Engineer: How does a small helical protein grip a surface where acidic side chains lie among leucines and aromatic rings? The charges need partners or water, while the oily patches favor burial. Our target is a nucleotide pyrophosphohydrolase from Cyanobacteriota, and the binder is an 87-residue minibinder.

Target sequence: MYRTSAEMFDFSCRLIIRALKKQNKTLVESYRKTLSALAGFDYTTEIFTTVLMELSATDSKTLEWTLNNFYDLETHLDLLEEVKDLVCLTLAAQGFIPGEDFSADWTGKILVKESAYNCLEESLPTPYRSLLPKVVQVTDN

Starting binder: MNEEQRRALEAIREYRRQRRERIRRARERGISNKEFFLFLLDEKIDMRRFLKKPVEGWLPEKQVGFFKDRYDRKIRMTKRLREALAQ

A model of the two together, with the target as the first chain:
């Protein structure tokens, strides 16, 4: 098994590069989902950023295939990142504290206490409110 | 929330609307997937720079550091990838 977080990071990068070189889209999607669930969205994003930078330097053919096969997912993830950034900023502007009143972990949904959720519903216009169930979850705490 | 904060939130909502439209139009153009990805990286940088202004101007100093550090890290990593992909 792995001894350090740096070794785990490097192993994850190599695993994903190997799957990309085999053009195995399903396996890459599975790795991305698994890493996000275990280590969080920011960590997984750093891994994929590092992989893309490595491919740009060493294997332009695999890079091109990767971009051609994953740009729709990246567009969808950009929308979710945008909404999550707005949610966190709105809560902080209203006086809620990251790590106490809402989670800073964007793996899946931002966990918020009920008072924070009510504030989001009052502060966000209807089109953005419809996206709240996709990006936040009320915690019982 | 004071009047300045309300105006800033409205500006953020309008910025998001225009940003979504820019991304939609870019997808509809005949540009390569690499060019679209570079465009999307530029849009990620732009949004975090836009959002840093409220963070630096509105939040208690303790909270400012948390958000500023996150946005700065994401901007740096996105710029590095953008530069690597461009050449």
């Amino acid at each position: 098994m792995y001894r350090t977080s740096a070794e785990m990071f490097d192993f994850s990068c190599r695993l994903i590069i190997r799957a990309l070189k085999k053009q195995n889209k399903t396996l890459v999607e599975s790795y991305r989902k698994t890493l996000s669930a275990l280590a969080g969205f920011d960590y997984t994003t750093e891994i994929f950023t590092t992989v893309l930078m490595e491919l740009s330097a060493t294997d332009s053919k695999t890079l091109e295939w990767t971009l051609n096969n994953f740009y729709d997912l990246e567009t969808h993830l950009d929308l979710l990142e945008e909404v999550k950034d707005l949610v966190c900023l709105t809560l902080a502007a209203q006086g809620f504290i990251p790590g106490e009143d809402f989670s800073a972990d964007w793996t899946g949904k931002i966990l918020v206490k009920e008072s924070a959720y009510n504030c989001l519903e009052e502060s966000l216009p209807t089109p953005y409110r419809s996206l709240l169930p996709k990006v936040v979850q009320v915690t019982d705490n | 929330m004071n009047e300045e904060q309300r105006r800033a939130l409205e500006a953020i909502r309008e910025y998001r609307r225009q940003r979504r439209e820019r991304i939609r139009r870019a997808r509809e153009r005949g540009i390569s997937n690499k060019e679209f990805f570079l465009f999307l990286l530029d849009e990620k940088i732009d949004m975090r720079r836009f959002l840093k202004k409220p963070v630096e101007g509105w939040l208690p100093e303790k909270q400012v550091g948390f958000f500023k550090d996150r946005y700065d890290r994401k901007i740096r990593m996105t710029k590095r990838l953008r530069e690597a992909l461009a050449q």

Analyst: All structures and outcomes here come from computation, not measurement, and real binding may differ. Each mutant is built on the best design so far, the working design, and compared with it.

Engineer: Take p.Phe36His, in the binder's second helix. The phenylalanine rests against target Tyr71.

Analyst: The mutant ranks about level, so the working design stands. Histidine also lies against Tyr71, suggesting that a smaller, more polar ring can serve here.

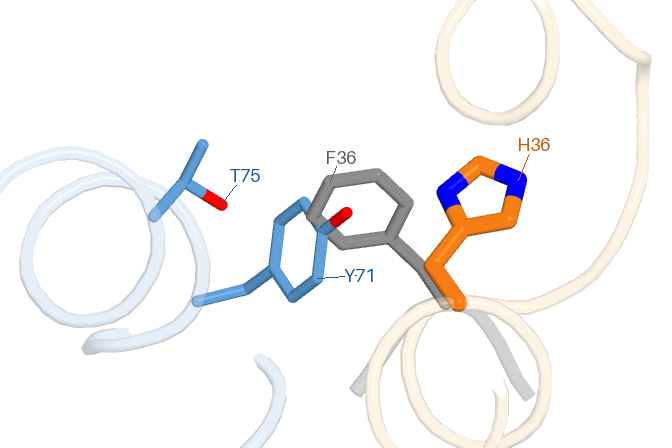
The p.Phe36His site beside target Tyr71 and Thr75, with the old side chain gray, the new one orange and target residues blue. Each close-up shows one of several predicted models, with close polar atoms joined by dashes; the description keeps to bonds found in a majority of the models.

Engineer: What about p.Leu59Phe? This binder loop residue touches target Ala92 and Ala93.

Analyst: It underperforms badly in silico, and no reliable complex emerges. Leucine sits against small side chains on a target helix, where a rigid ring may lack room.

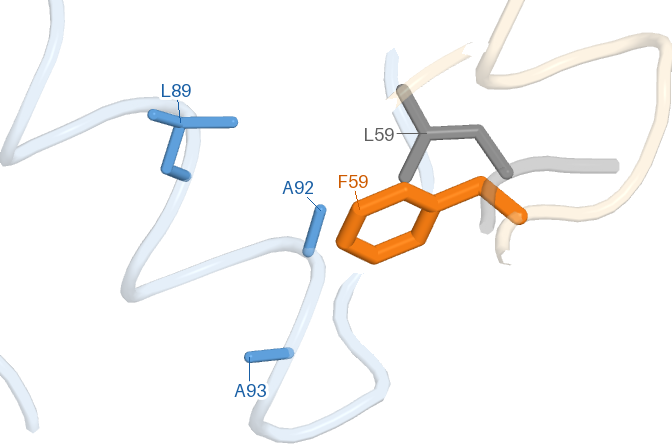
The p.Leu59Phe swap near target Leu89, Ala92 and Ala93.

Engineer: In p.Phe37Leu+p.Arg70Ile, the binder's Phe37 starts against target Leu52, Leu67 and Glu74. Its Arg70, in the third helix, pairs with target Asp42 and leans on Trp106.

Analyst: This scores far below the working design, with its placement uncertain. Leucine offers less packing surface and isoleucine cannot form a salt bridge, so either could be responsible.

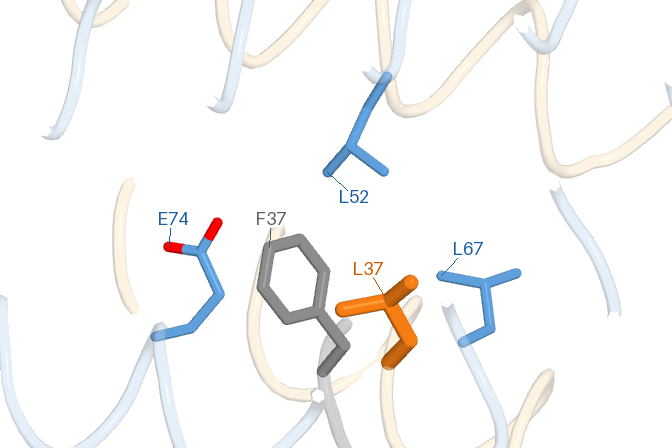
The p.Phe37Leu swap with target Leu52, Leu67 and Glu74.

Engineer: How does p.Arg19Ala+p.Leu81Glu fare? Binder Arg19, in the first helix, bridges to target Asp78 and Glu82, while binder Leu81 nestles against target Thr49, Leu52 and Met53.

Analyst: It ranks much worse and has no dependable binding arrangement. Removing a partner for the acids and pushing a carboxylate into a mostly oily patch are both plausible costs.

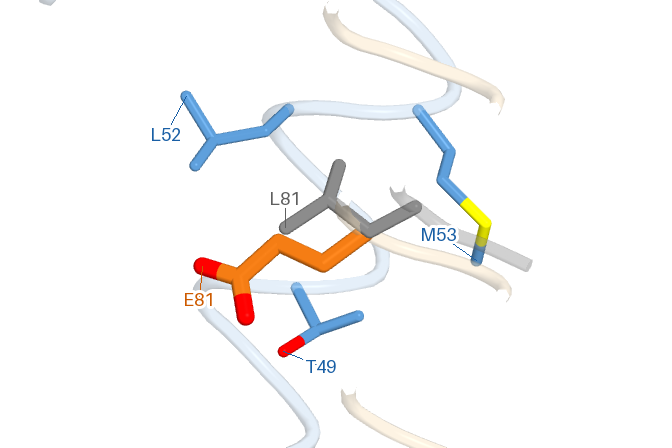
The p.Leu81Glu swap laid onto the earlier design's pose, by target Thr49, Leu52 and Met53.

Engineer: And p.Arg16Ala+p.Arg19Glu? Binder Arg16 lies along target Glu82, Leu86 and Tyr128, pairing with the glutamate, and Arg19 has those bridges to Asp78 and Glu82.

Analyst: The mutant is predicted to bind far more weakly, and its docking is unresolved. Alanine gives up packing surface, and glutamate probably repels the acids that arginine attracted. Their shares cannot be separated.

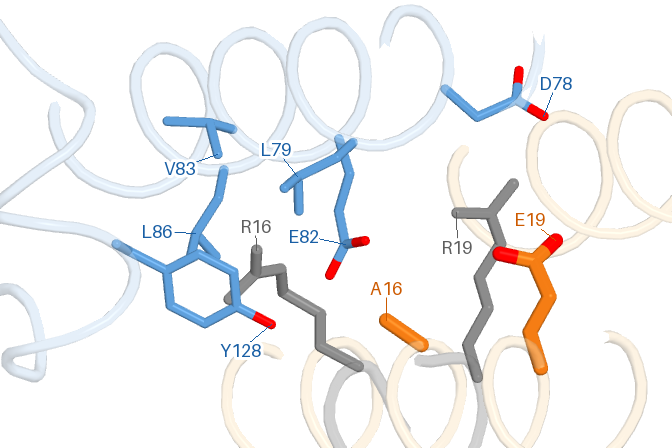
The p.Arg16Ala+p.Arg19Glu swaps near target Asp78, Glu82, Leu86 and Tyr128.

Engineer: Consider p.Phe37Trp+p.Leu40Asn. Binder Phe37 covers target Leu52, Leu67 and Glu74, and binder Leu40 meets target Asp78.

Analyst: That ranks worse. Tryptophan keeps the ring's partners, reaches target Tyr71 and hydrogen-bonds to the Leu67 backbone, but asparagine only grazes Glu74 and Asp78. Binder Arg20 also loses its bridges to target Asp78 and Glu82, so local gains may be outweighed by losses nearby.

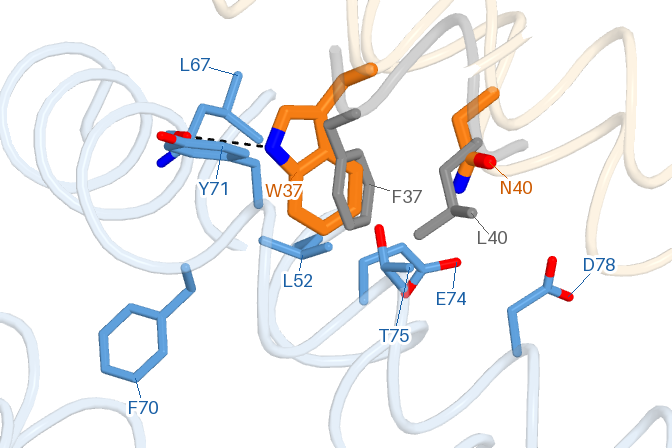
The p.Phe37Trp+p.Leu40Asn swaps among target Leu52, Leu67, Tyr71, Glu74 and Asp78.

Engineer: What happens with p.Gln63Trp+p.Ala84Arg, both in the third helix? The glutamine touches target Pro98, and the alanine just brushes target Met53 and Ser56.

Analyst: The pair underperforms heavily in silico, leaving the binder's position in doubt. Both swaps add bulk, and either might crowd the interface.

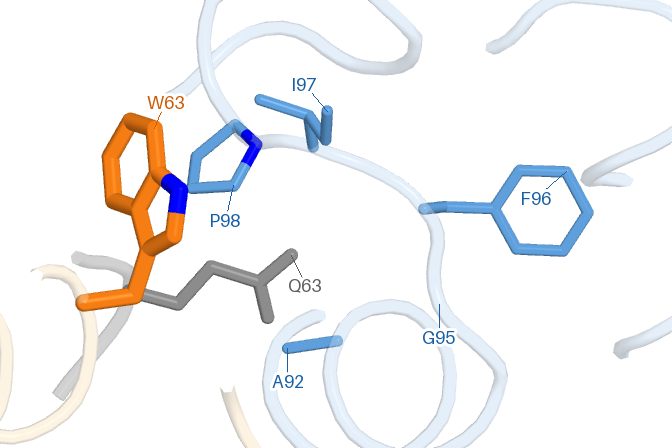
The p.Gln63Trp swap laid onto the earlier design's pose, near target Ala92, Phe96 and Pro98.

Engineer: Then p.Ala84Leu alone, at that light contact with target Met53 and Ser56?

Analyst: It scores below the working design, and the model cannot place it reliably. Both larger residues tried here appear in poorer mutants, so a light contact may not mean there is space to fill.

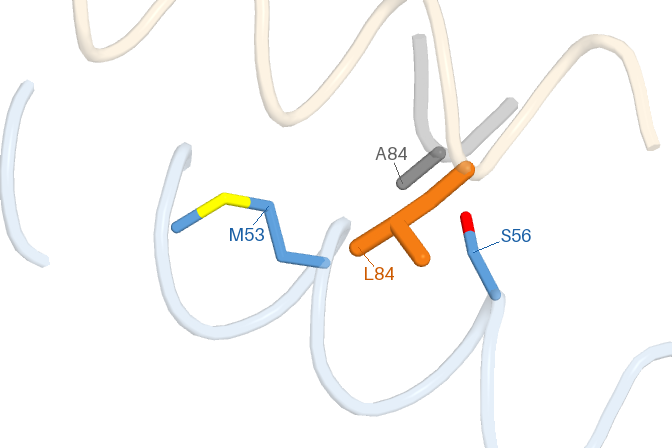
The p.Ala84Leu swap beside target Met53 and Ser56.

Engineer: Take p.Leu59Tyr+p.Lys74Tyr. Binder Leu59 sits on target Ala92 and Ala93, and binder Lys74 pairs with target Asp42.

Analyst: Predicted binding is much weaker, with no trustworthy complex. The result fits the earlier trouble with a ring at 59, though losing the lysine's charge could also matter.

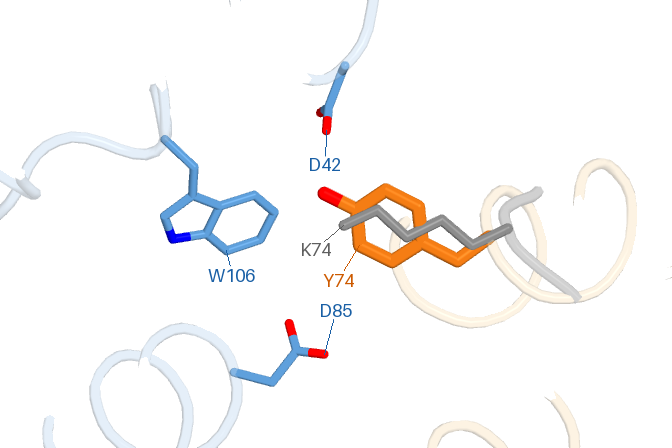
The p.Lys74Tyr swap laid onto the earlier design's pose, with target Asp42, Asp85 and Trp106.

Engineer: What of p.Asn33Met+p.Met47Lys, in the second helix? The asparagine hydrogen-bonds to target Asn68 and touches Tyr71, while the methionine lies against target Glu82.

Analyst: It underperforms in silico. Binder Met33 contacts target Leu67, Asn68 and Tyr71, and binder Lys47 bridges to target Asp78 and Glu81. However, binder Arg20 again loses its bridges to Asp78 and Glu82. The new lysine may compete for acids that already have partners, though neither swap is isolated.

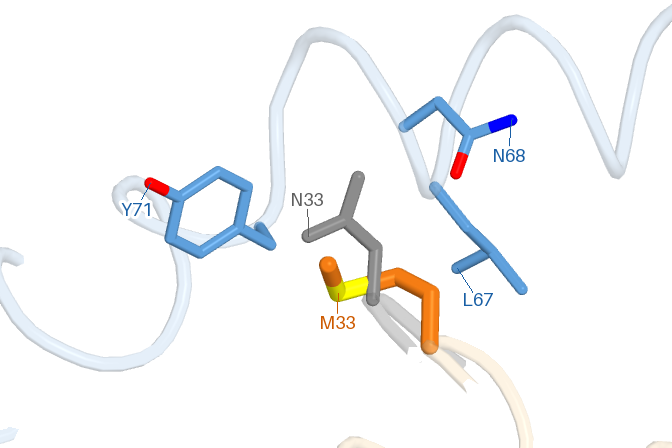
The p.Asn33Met swap with target Leu67, Asn68 and Tyr71.

Engineer: And p.Lys44Leu? This binder lysine pairs with target Asp78 and Glu81.

Analyst: The mutant ranks far worse and finds no convincing seat on the target. Leucine puts a hydrocarbon against carboxylates, probably shielding them from water without offering a compensating charge.

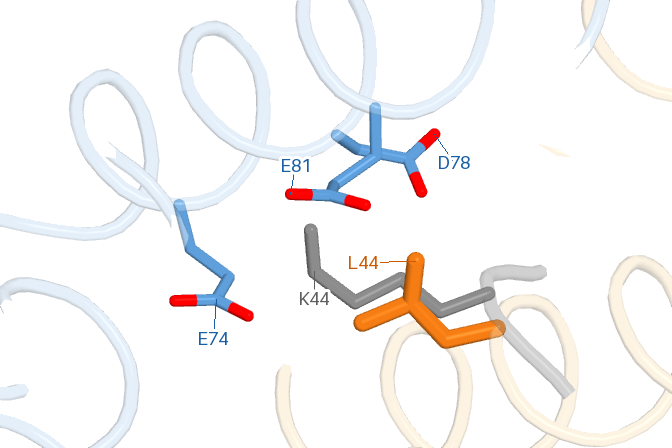
The p.Lys44Leu swap facing target Glu74, Asp78 and Glu81.

Engineer: How about p.Asn33Ala, where the binder has its hydrogen bond to target Asn68 and contact with Tyr71?

Analyst: It outperforms by a wide margin in silico and becomes the working design. Alanine tucks against target Leu67 and Asn68 without the hydrogen bond. A small, helix-favoring residue may fit more comfortably, and the asparagine's bond may never have repaid the cost of shedding water.

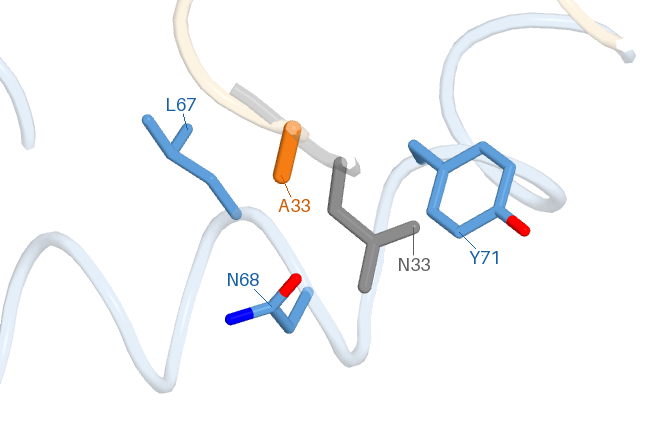
The p.Asn33Ala swap beside target Leu67, Asn68 and Tyr71.

Engineer: Now p.Leu9Ile+p.Arg70Phe. Binder Leu9 skims target Thr90 and Ala93, and in this design binder Arg70 rests on target Trp106.

Analyst: It scores well below the working design, and its orientation is uncertain. Isoleucine suits helices less well than leucine, and phenylalanine removes a positive charge near target Asp85. Both mutants replacing Arg70 fare poorly, but each includes another swap.

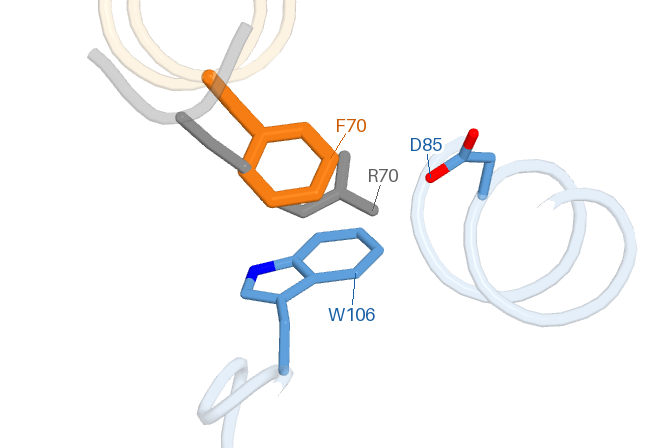
The p.Arg70Phe swap near target Asp85 and Trp106.

Engineer: What does p.Arg27Leu+p.Ala33Asn do? Binder Arg27 pairs with target Asp72, and Ala33 touches target Leu67 and Asn68.

Analyst: It is predicted to bind much more weakly, with no well-defined complex. Restoring asparagine undoes a large gain and could explain the drop by itself, so the cost of losing the Asp72 bridge remains unclear.

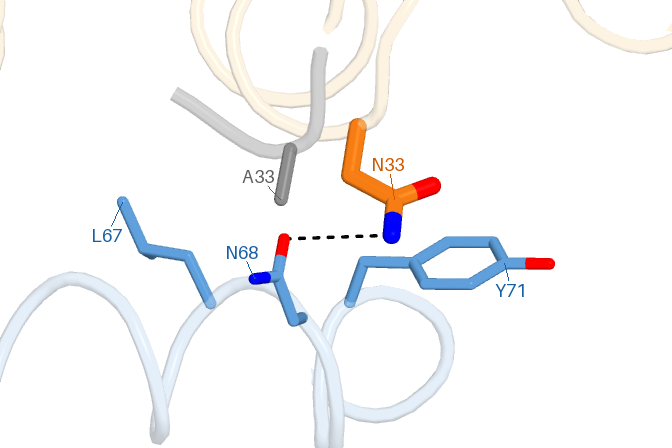
The p.Ala33Asn swap with target Leu67, Asn68 and Tyr71.

Engineer: Consider p.Arg16Phe+p.Phe36His. Binder Arg16 now lies against target Glu82 and Tyr128, with a salt bridge to the former and a hydrogen bond to the latter. Binder Phe36 touches target Tyr71.

Analyst: This ranks better, and both swaps enter the working design. Phe16 packs against target Glu82, Leu86 and Tyr128, while His36 keeps the Tyr71 contact. Histidine alone was neutral in the starting binder, which points to Phe16, though the background has changed. Covering this partly oily patch may be worth more than arginine's polar bonds.

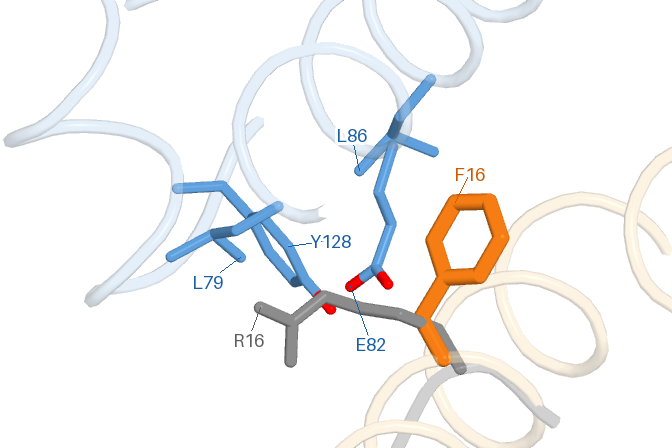
The p.Arg16Phe swap among target Leu79, Glu82, Leu86 and Tyr128.

Engineer: And p.Ile12Ser+p.Arg27Gly, in the first helix? The isoleucine lightly touches target Leu86 and Leu89. The arginine rests on target Tyr71 and pairs with Asp72.

Analyst: The mutant underperforms sharply in silico. Serine only grazes Leu86, glycine makes no lasting contact, and binder Arg20 loses its hold on target Asp78 and Leu79. Both replacements are also poorer helix formers, so the helix may loosen.

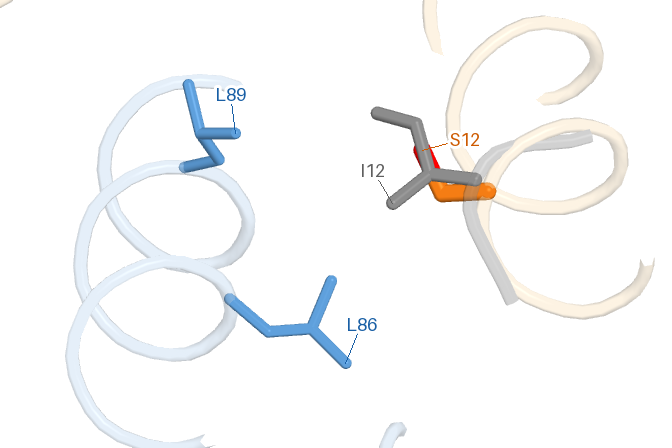
The p.Ile12Ser swap near target Leu86 and Leu89.

Engineer: What about p.Phe37Lys? The binder's ring currently contacts target Leu52, Leu67, Tyr71 and Glu74.

Analyst: It scores below the working design. Lysine forms a salt bridge with Glu74 and keeps Leu67, but loses Leu52 and Tyr71. The charge pair apparently does not make up for the ring's broad packing.

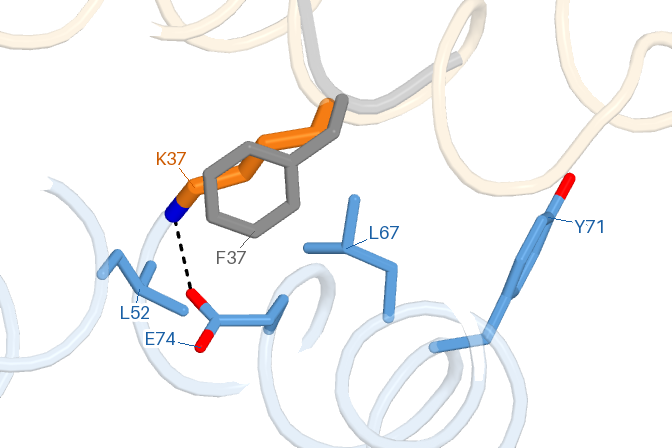
The p.Phe37Lys swap with target Leu52, Leu67, Tyr71 and Glu74.

Engineer: Take p.Lys34Leu+p.Phe66Trp. Binder Lys34 touches target Leu67, and binder Phe66, in the third helix, lies against target Pro98 and Phe102.

Analyst: The mutant is predicted to bind more tightly, so both swaps are carried forward. Leu34 keeps the Leu67 contact, and Trp66 retains the ring's partners while reaching target Cys88. Binder Arg73 also gains a bridge to target Asp42. Better hydrophobic matching at either site could explain the gain.

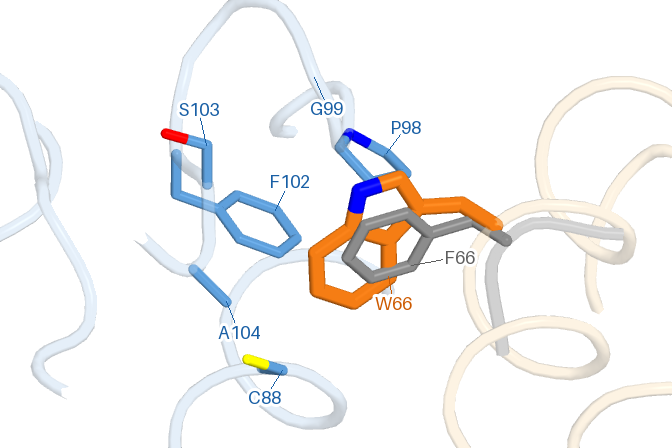
The p.Phe66Trp swap near target Cys88, Pro98 and Phe102.

Engineer: And p.Phe37Asn, where the binder's ring meets target Leu52, Leu67 and Glu74?

Analyst: It ranks far worse. Asparagine retains only Leu67, and neighboring binder Leu40 loses target Tyr71 and Glu74. A short polar side chain probably leaves this patch underfilled, without even lysine's salt bridge in return.

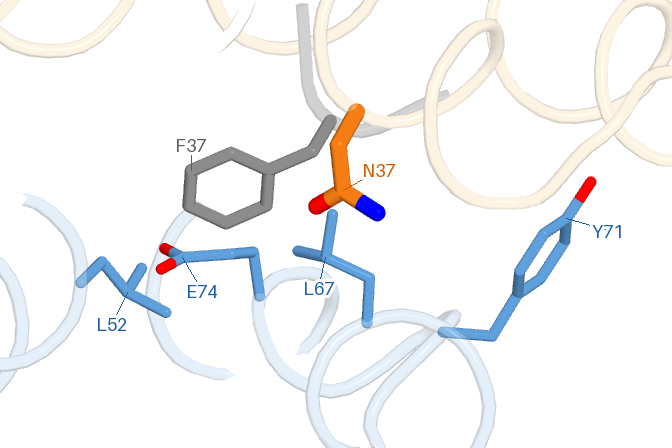
The p.Phe37Asn swap among target Leu52, Leu67, Tyr71 and Glu74.

Engineer: Which design comes out best overall?

Analyst: The one carrying p.Arg16Phe+p.Asn33Ala+p.Lys34Leu+p.Phe36His+p.Phe66Trp. It scores far above the starting binder, and its interface is predicted with confidence.

Final binder: MNEEQRRALEAIREYFRQRRERIRRARERGISALEHFLFLLDEKIDMRRFLKKPVEGWLPEKQVGWFKDRYDRKIRMTKRLREALAQ

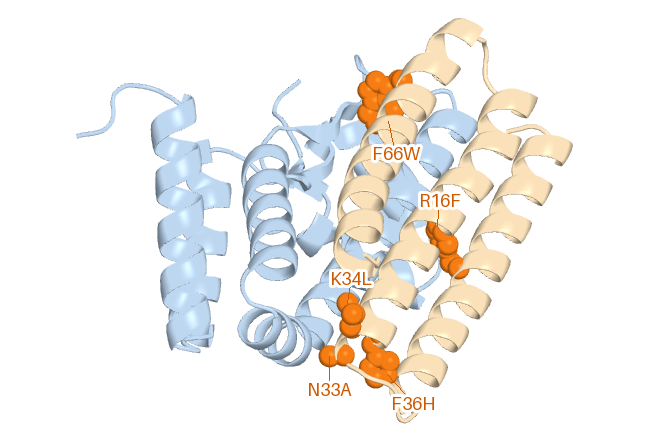
The whole final complex, with the target pale blue, the binder pale orange and side chains that differ from the start as orange spheres.

Engineer: So what does this target want from a binder?

Analyst: The predictions favor positive charges along its acidic stretch. In the final model, binder Arg19, Arg20, Lys44, Arg48, Arg70 and Lys74 serve target Asp78, Glu81, Glu82 and Asp85, while binder Arg27 pairs with target Asp72. Lys44 has the clearest individual support. Adding another charge at 47 brings no evident benefit.

On the oily patches, they favor side chains of matching size. That means phenylalanine at binder 37 over target Leu52 and Leu67, leucine at 59 against target Ala92, and alanine at the seemingly tight positions 33 and 84. Binder Leu40 and Leu81 are best kept hydrophobic, and Phe16, Leu34 and Trp66 appear in improved mutants, although all that evidence comes from paired swaps. Position 36 accepts either ring tried.

The predictions argue against rings at binder 59, extra bulk at 84, asparagine at 33, polar replacements at 37, and leucine facing the target's acids at 44. A new hydrogen bond or salt bridge is a poor bargain in these models when it displaces good packing or an existing charge pair.